The starting design is a 126-residue nanobody, modelled with all three CDR loops against a largely helical face of odorant-binding protein 1 from Trichogramma.

Target: MKLKVSGSIMFILSIYLLNVQCAKMSLEELKKMVKPISSTCKKKNNVPEDLLLASYSGVFAREKSLMCYYRCLATMLKVMNKQGQFSLDKMFAQVDLLVVEELAPRIKEIAKDCYDSTPKVDDACEYTYDLVVCAYNIDSSLSVLSR

Starting nanobody: QVQLVESGGGSVQAGGSLRLSCAASGNIYYFNALGWFRQAPGKEREGVAALILNAGITYYADSVKGRFTVSLDNAKNTVYLQMNSLKPEDTALYYCAASRGINVEYVFRPEQWDYWGQGTQVTVSA

Numbering runs sequentially along each chain, not by an antibody scheme. In CDR1, Tyr29 and Tyr30 lie against target Cys134, and Asn32 meets target Phe60. In CDR2, Ile52 rests on target Val59, while Asn54 hydrogen-bonds to target Asn137, as does the CDR1 backbone. In CDR3, Arg100 forms a salt bridge with target Asp130, and Ile102 pairs backbone to backbone with target Phe60.

Nothing here is measured: the structures are computed, and each change in binding reflects how a prediction model judges that variant's interface. Every step makes its substitutions in the nanobody, starting from the best design so far.

The first step changes glycine 101 to tryptophan in CDR3, where the glycine only grazes target Phe60, Arg62 and Tyr129. Should this be adopted, the target is predicted to be held far more weakly. The model finds no reliable pose, perhaps because a large indole ring cannot fit where the loop passes so close to the target.

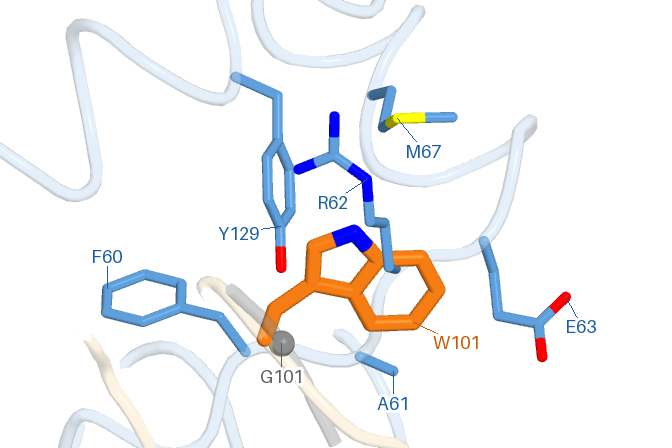
Glycine 101 to tryptophan, laid onto the earlier pose, with the old residue gray, the new one orange and target residues including Phe60, Arg62 and Tyr129 blue. Dashes in these pictures mark polar contacts in a single prediction; only those that persist from model to model count as bonds in the text.

Next, the same glycine 101 goes to isoleucine. This is probably a much worse binder, by the prediction, and again has no dependable pose. Since a smaller, aliphatic side chain also fails, the position may need either glycine's tiny size or its backbone freedom.

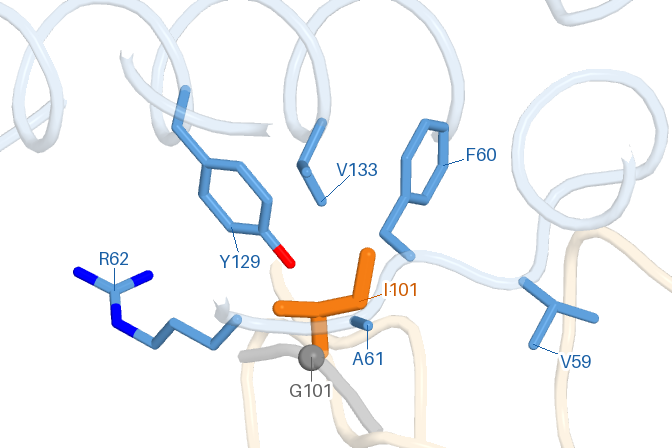
Glycine 101 to isoleucine, overlaid on the earlier pose near target Phe60, Tyr129 and Val133.

In CDR2, alanine 55 to threonine replaces a methyl group that brushes target Ser57 and Val59. With this substitution, the modelled interaction is undermined. The variant cannot be placed confidently, so it is only a guess that threonine's branch, right beside the backbone, sits awkwardly here.

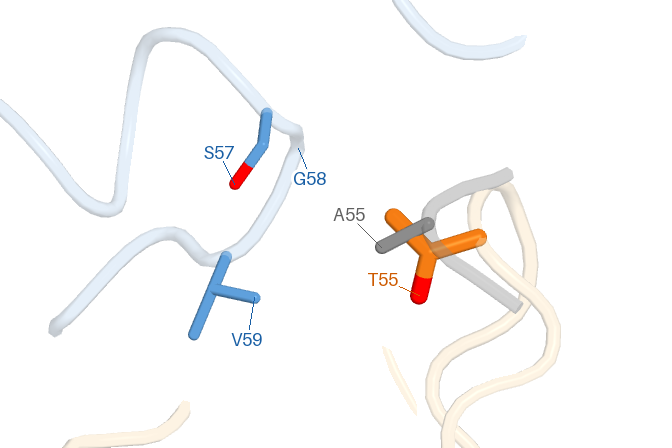
Alanine 55 to threonine beside target Ser57, Gly58 and Val59.

Tyrosine 29 to arginine comes together with glycine 101 to lysine. Tyr29 leans on target Cys134 and Ile138 and bonds through its backbone to Asn137, while Gly101 skims the surface near target Arg62. If the pair is introduced, the predicted verdict for binding is severe impairment. No convincing pose emerges. Losing the glycine could be enough to explain that, but the two effects cannot be separated.

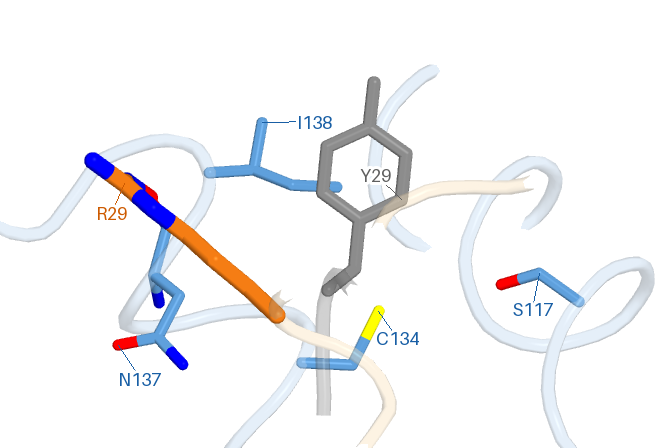
Tyrosine 29 to arginine, with target Ser117, Cys134, Asn137 and Ile138.

Isoleucine 102 to phenylalanine alters the CDR3 residue whose main chain bonds to that of target Phe60. This variant's predicted affinity is lower than that of the best design so far. Its placement is uncertain; possibly the rigid ring makes it harder for the two backbones to meet.

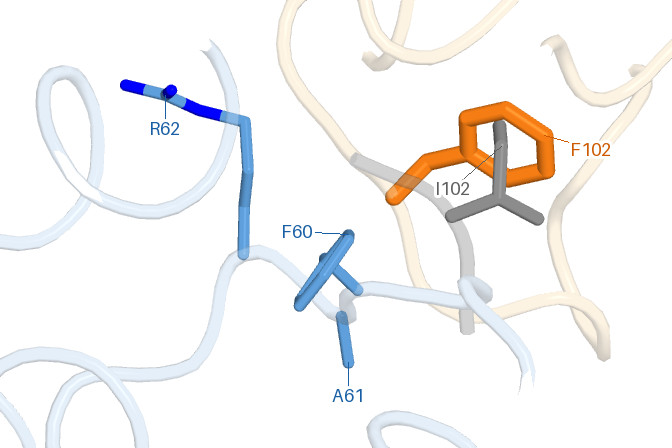
Isoleucine 102 to phenylalanine alongside target Phe60, Ala61 and Arg62.

Another step combines isoleucine 52 to arginine with asparagine 103 to tryptophan. Ile52 covers target Val59, and Asn103 in CDR3 just reaches target Leu51, Ala61 and Glu63. Set against the best design so far, the computed result is far worse. There is no trustworthy pose to inspect. A charge against a hydrophobic valine could be responsible, as could the extra bulk in CDR3.

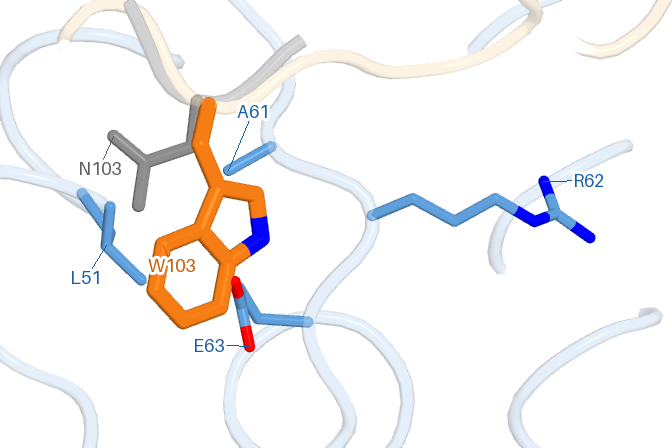
Asparagine 103 to tryptophan, laid onto the earlier pose near target Leu51, Ala61 and Glu63.

In CDR1, tyrosine 30 to tryptophan accompanies asparagine 32 to aspartate. Tyr30 contacts target Pro119 and Cys134, while Asn32 touches target Phe60 and hydrogen-bonds to the backbone of Gly58. Should both be adopted, the expected hold on the target is much weaker. The model settles on no clear arrangement. Aspartate puts a charge beside a nonpolar ring and loses asparagine's hydrogen-bond donor, though the larger tryptophan may also be to blame.

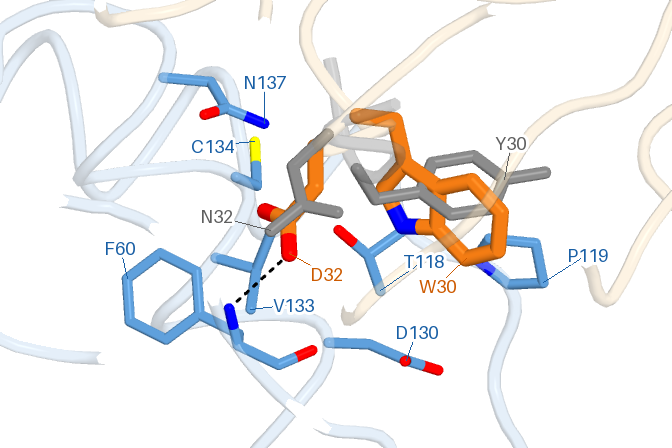
Tyrosine 30 to tryptophan and asparagine 32 to aspartate, with target Phe60, Pro119 and Cys134.

Leucine 53 to isoleucine and asparagine 54 to glycine change neighbours in CDR2. Leu53 hardly meets target Gly58, whereas Asn54 lies on target Tyr136 and hydrogen-bonds to Asn137. The prediction marks this as probably a better binder, and both substitutions are carried forward. Ile53 now rests against target Asn137, and Gly54 bonds to that residue through its backbone. Glycine may let the loop settle more closely around Asn137, but neither substitution is tested alone.

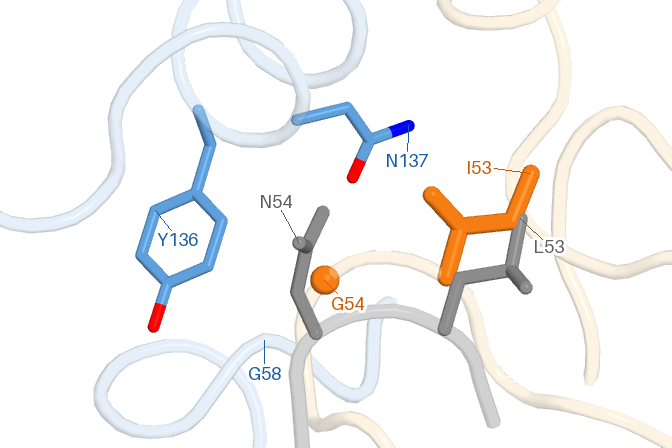
Leucine 53 to isoleucine and asparagine 54 to glycine, with target Gly58, Tyr136 and Asn137.

On this new background, asparagine 32 to tryptophan replaces a residue that now simply leans on target Phe60. Owing to the substitution, the computed interaction is badly undermined. No reliable pose remains, which suggests that the space beside Phe60 cannot take so large a ring system.

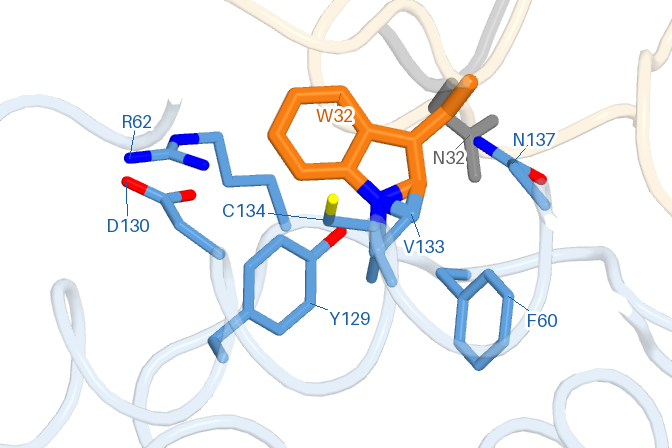
Asparagine 32 to tryptophan among target Phe60, Tyr129, Val133 and Asn137.

Alanine 55 to glutamine revisits CDR2, where the alanine now sits against target Gly58. If glutamine is introduced, the predicted verdict is improved binding, so it is kept. Gln55 lies against target Ser57 and Tyr136 and hydrogen-bonds to the tyrosine. Its longer, flexible arm seems to carry a polar group to a partner that threonine might not reach, although threonine was tried before the neighbouring residues changed.

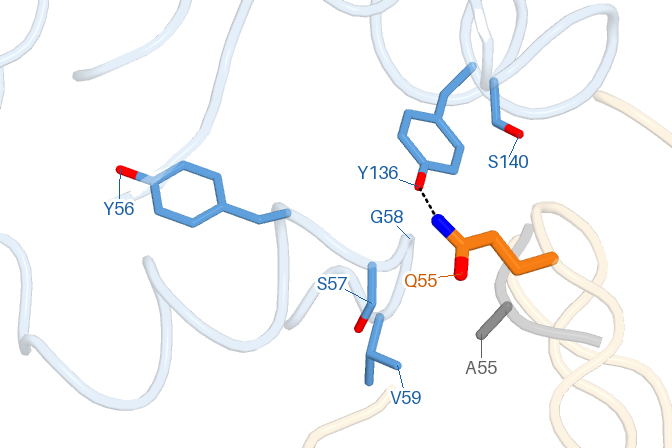
Alanine 55 to glutamine near target Ser57, Gly58 and Tyr136.

Valine 104 to threonine swaps a methyl for a hydroxyl at a CDR3 position in glancing contact with target Val59. Its modelled affinity seems about the same as that of the best design so far, and valine stays. Thr104 sits more fully against Val59, and binder Glu105 no longer lies close to the similarly charged target Asp50. Both changes look helpful, so the contacts do not explain the lack of gain.

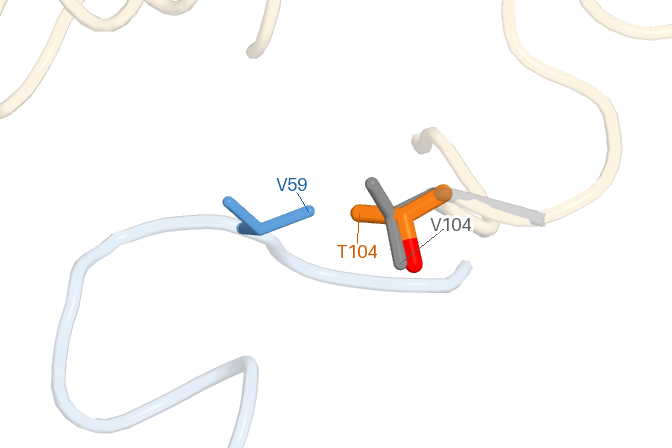
Valine 104 to threonine next to target Val59.

Arginine 100 to tyrosine changes a residue with mixed surroundings. Arg100 forms the salt bridge to target Asp130 and a backbone hydrogen bond to Tyr129, but also presses against the positively charged target Arg62. Compared with the best design so far, predicted binding comes out far worse. The model cannot place the variant with confidence. Tyrosine cannot form the salt bridge, which presumably matters more than relief from the nearby positive charge.

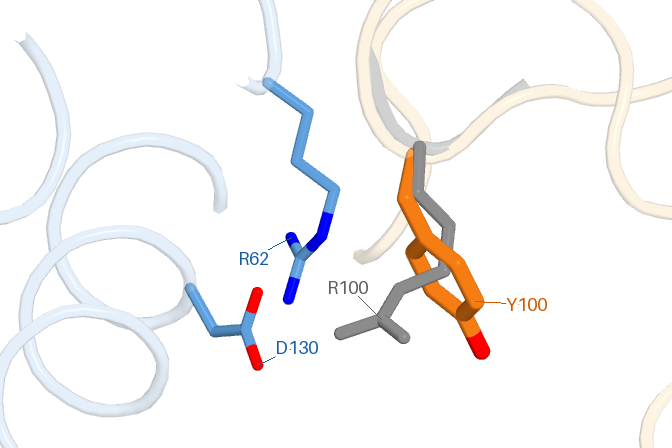
Arginine 100 to tyrosine, overlaid on the earlier pose with target Arg62 and Asp130.

Asparagine 32 to leucine removes an amide that, in the current design, both touches target Phe60 and hydrogen-bonds to its backbone. Should leucine be adopted, the target is expected to be held much more weakly. No dependable pose is found. Hydrophobicity alone is apparently not enough here, and leucine's forked end may crowd the site.

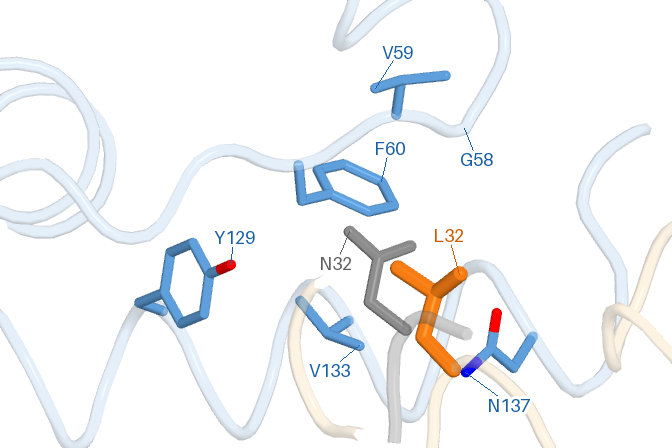
Asparagine 32 to leucine, with target Gly58, Phe60 and Val133.

Asparagine 32 to valine replaces the same amide, with the same contacts to target Phe60. The model reads this as probably a much better binder, and it becomes the best design so far. Val32 nestles against both Phe60 and Val133 of the target. Given the results with leucine and tryptophan, the likely explanation is a shallow hydrophobic niche, where a short, branched side chain fits well enough to outweigh the lost hydrogen bond.

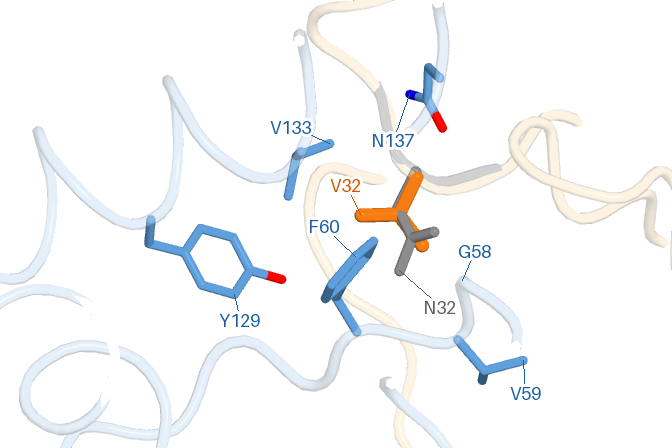
Asparagine 32 to valine, with target Phe60, Tyr129 and Val133.

Isoleucine 52 to glycine takes away the CDR2 side chain lying on target Val59. As a result, the predicted interaction is weakened. Gly52 makes no lasting contact with the target. Binder Val32 and Val104 pick up contacts with Val59, but these apparently do not replace the isoleucine's hydrophobic cover.

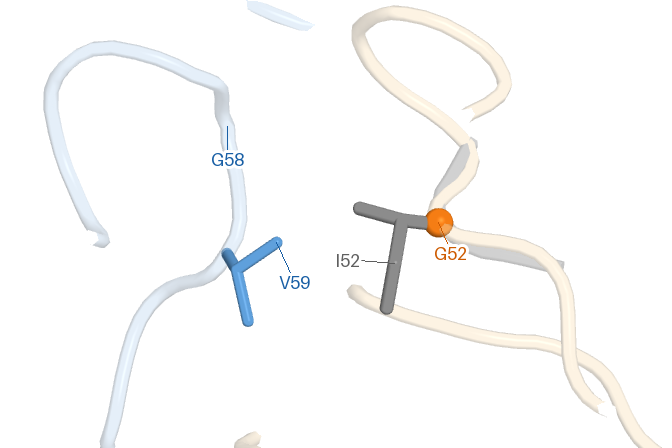
Isoleucine 52 to glycine beside target Gly58 and Val59.

Tyrosine 29 to asparagine alters a CDR1 residue that now touches target Cys134, Asn137 and Ile138 and bonds through its backbone to Asn137. If it is introduced, the computed verdict for binding is essentially no change, and tyrosine is retained. Asn29 loses the Ile138 contact but keeps the others, suggesting that the backbone's position matters more here than the aromatic ring.

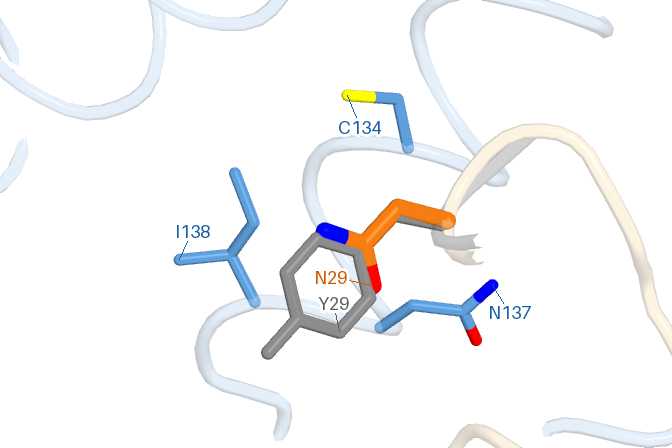
Tyrosine 29 to asparagine against target Cys134, Asn137 and Ile138.

Isoleucine 102 to serine changes a residue that now rests on target Val59 and pairs with the backbone of Phe60 and Ala61. The variant's predicted affinity is lower than that of the best design so far. Ser102 keeps the backbone bonds but loses the Val59 contact, and binder Glu105 is no longer close to target Asp50. The lost hydrophobic packing probably dominates. Since phenylalanine also fared worse, a medium-sized aliphatic side chain seems to suit this position.

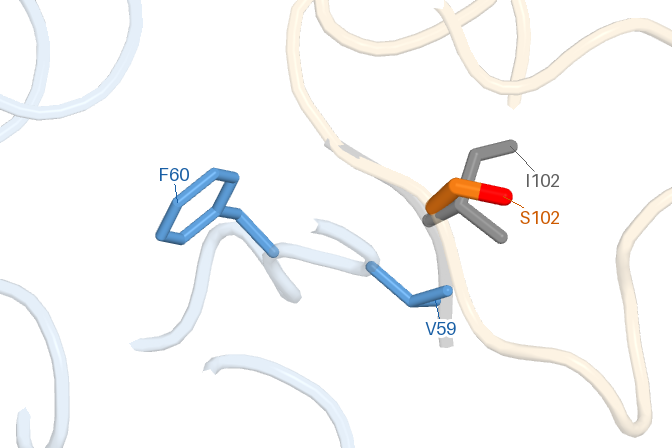
Isoleucine 102 to serine near target Val59 and Phe60.

The best design overall carries asparagine 32 to valine, leucine 53 to isoleucine, asparagine 54 to glycine and alanine 55 to glutamine. It is predicted to bind far better than the starting nanobody, with a confidently modelled interface.

Final nanobody: QVQLVESGGGSVQAGGSLRLSCAASGNIYYFVALGWFRQAPGKEREGVAALIIGQGITYYADSVKGRFTVSLDNAKNTVYLQMNSLKPEDTALYYCAASRGINVEYVFRPEQWDYWGQGTQVTVSA

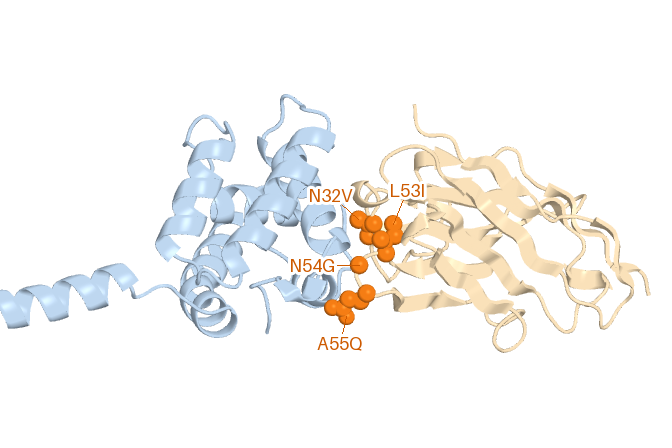
The whole final complex, with the target pale blue, the nanobody pale orange and the side chains that differ from the start as orange spheres.

Against this target, the predictions favor carefully sized hydrophobic side chains around Val59, Phe60 and Val133. That means valine at binder position 32, the largest gain seen, and isoleucines at 52 and 102 to cover target Val59. Around target Asn137 they favor backbone hydrogen bonds from binder positions 29, 31 and 54, with Ile53 and Gly54 taken as a pair. Glutamine at 55 supplies the polar reach to target Tyr136. In CDR3, they favor keeping Arg100 for target Asp130, glycine at 101, and the backbone pairing at 102.

There is some predicted freedom at binder positions 29 and 104, which accept asparagine and threonine respectively. What the predictions disfavor is bulk at 101, leucine or tryptophan at 32, an aromatic ring at 100 or 102, threonine at 55 in the original loop, and trimming the isoleucines that cover target Val59.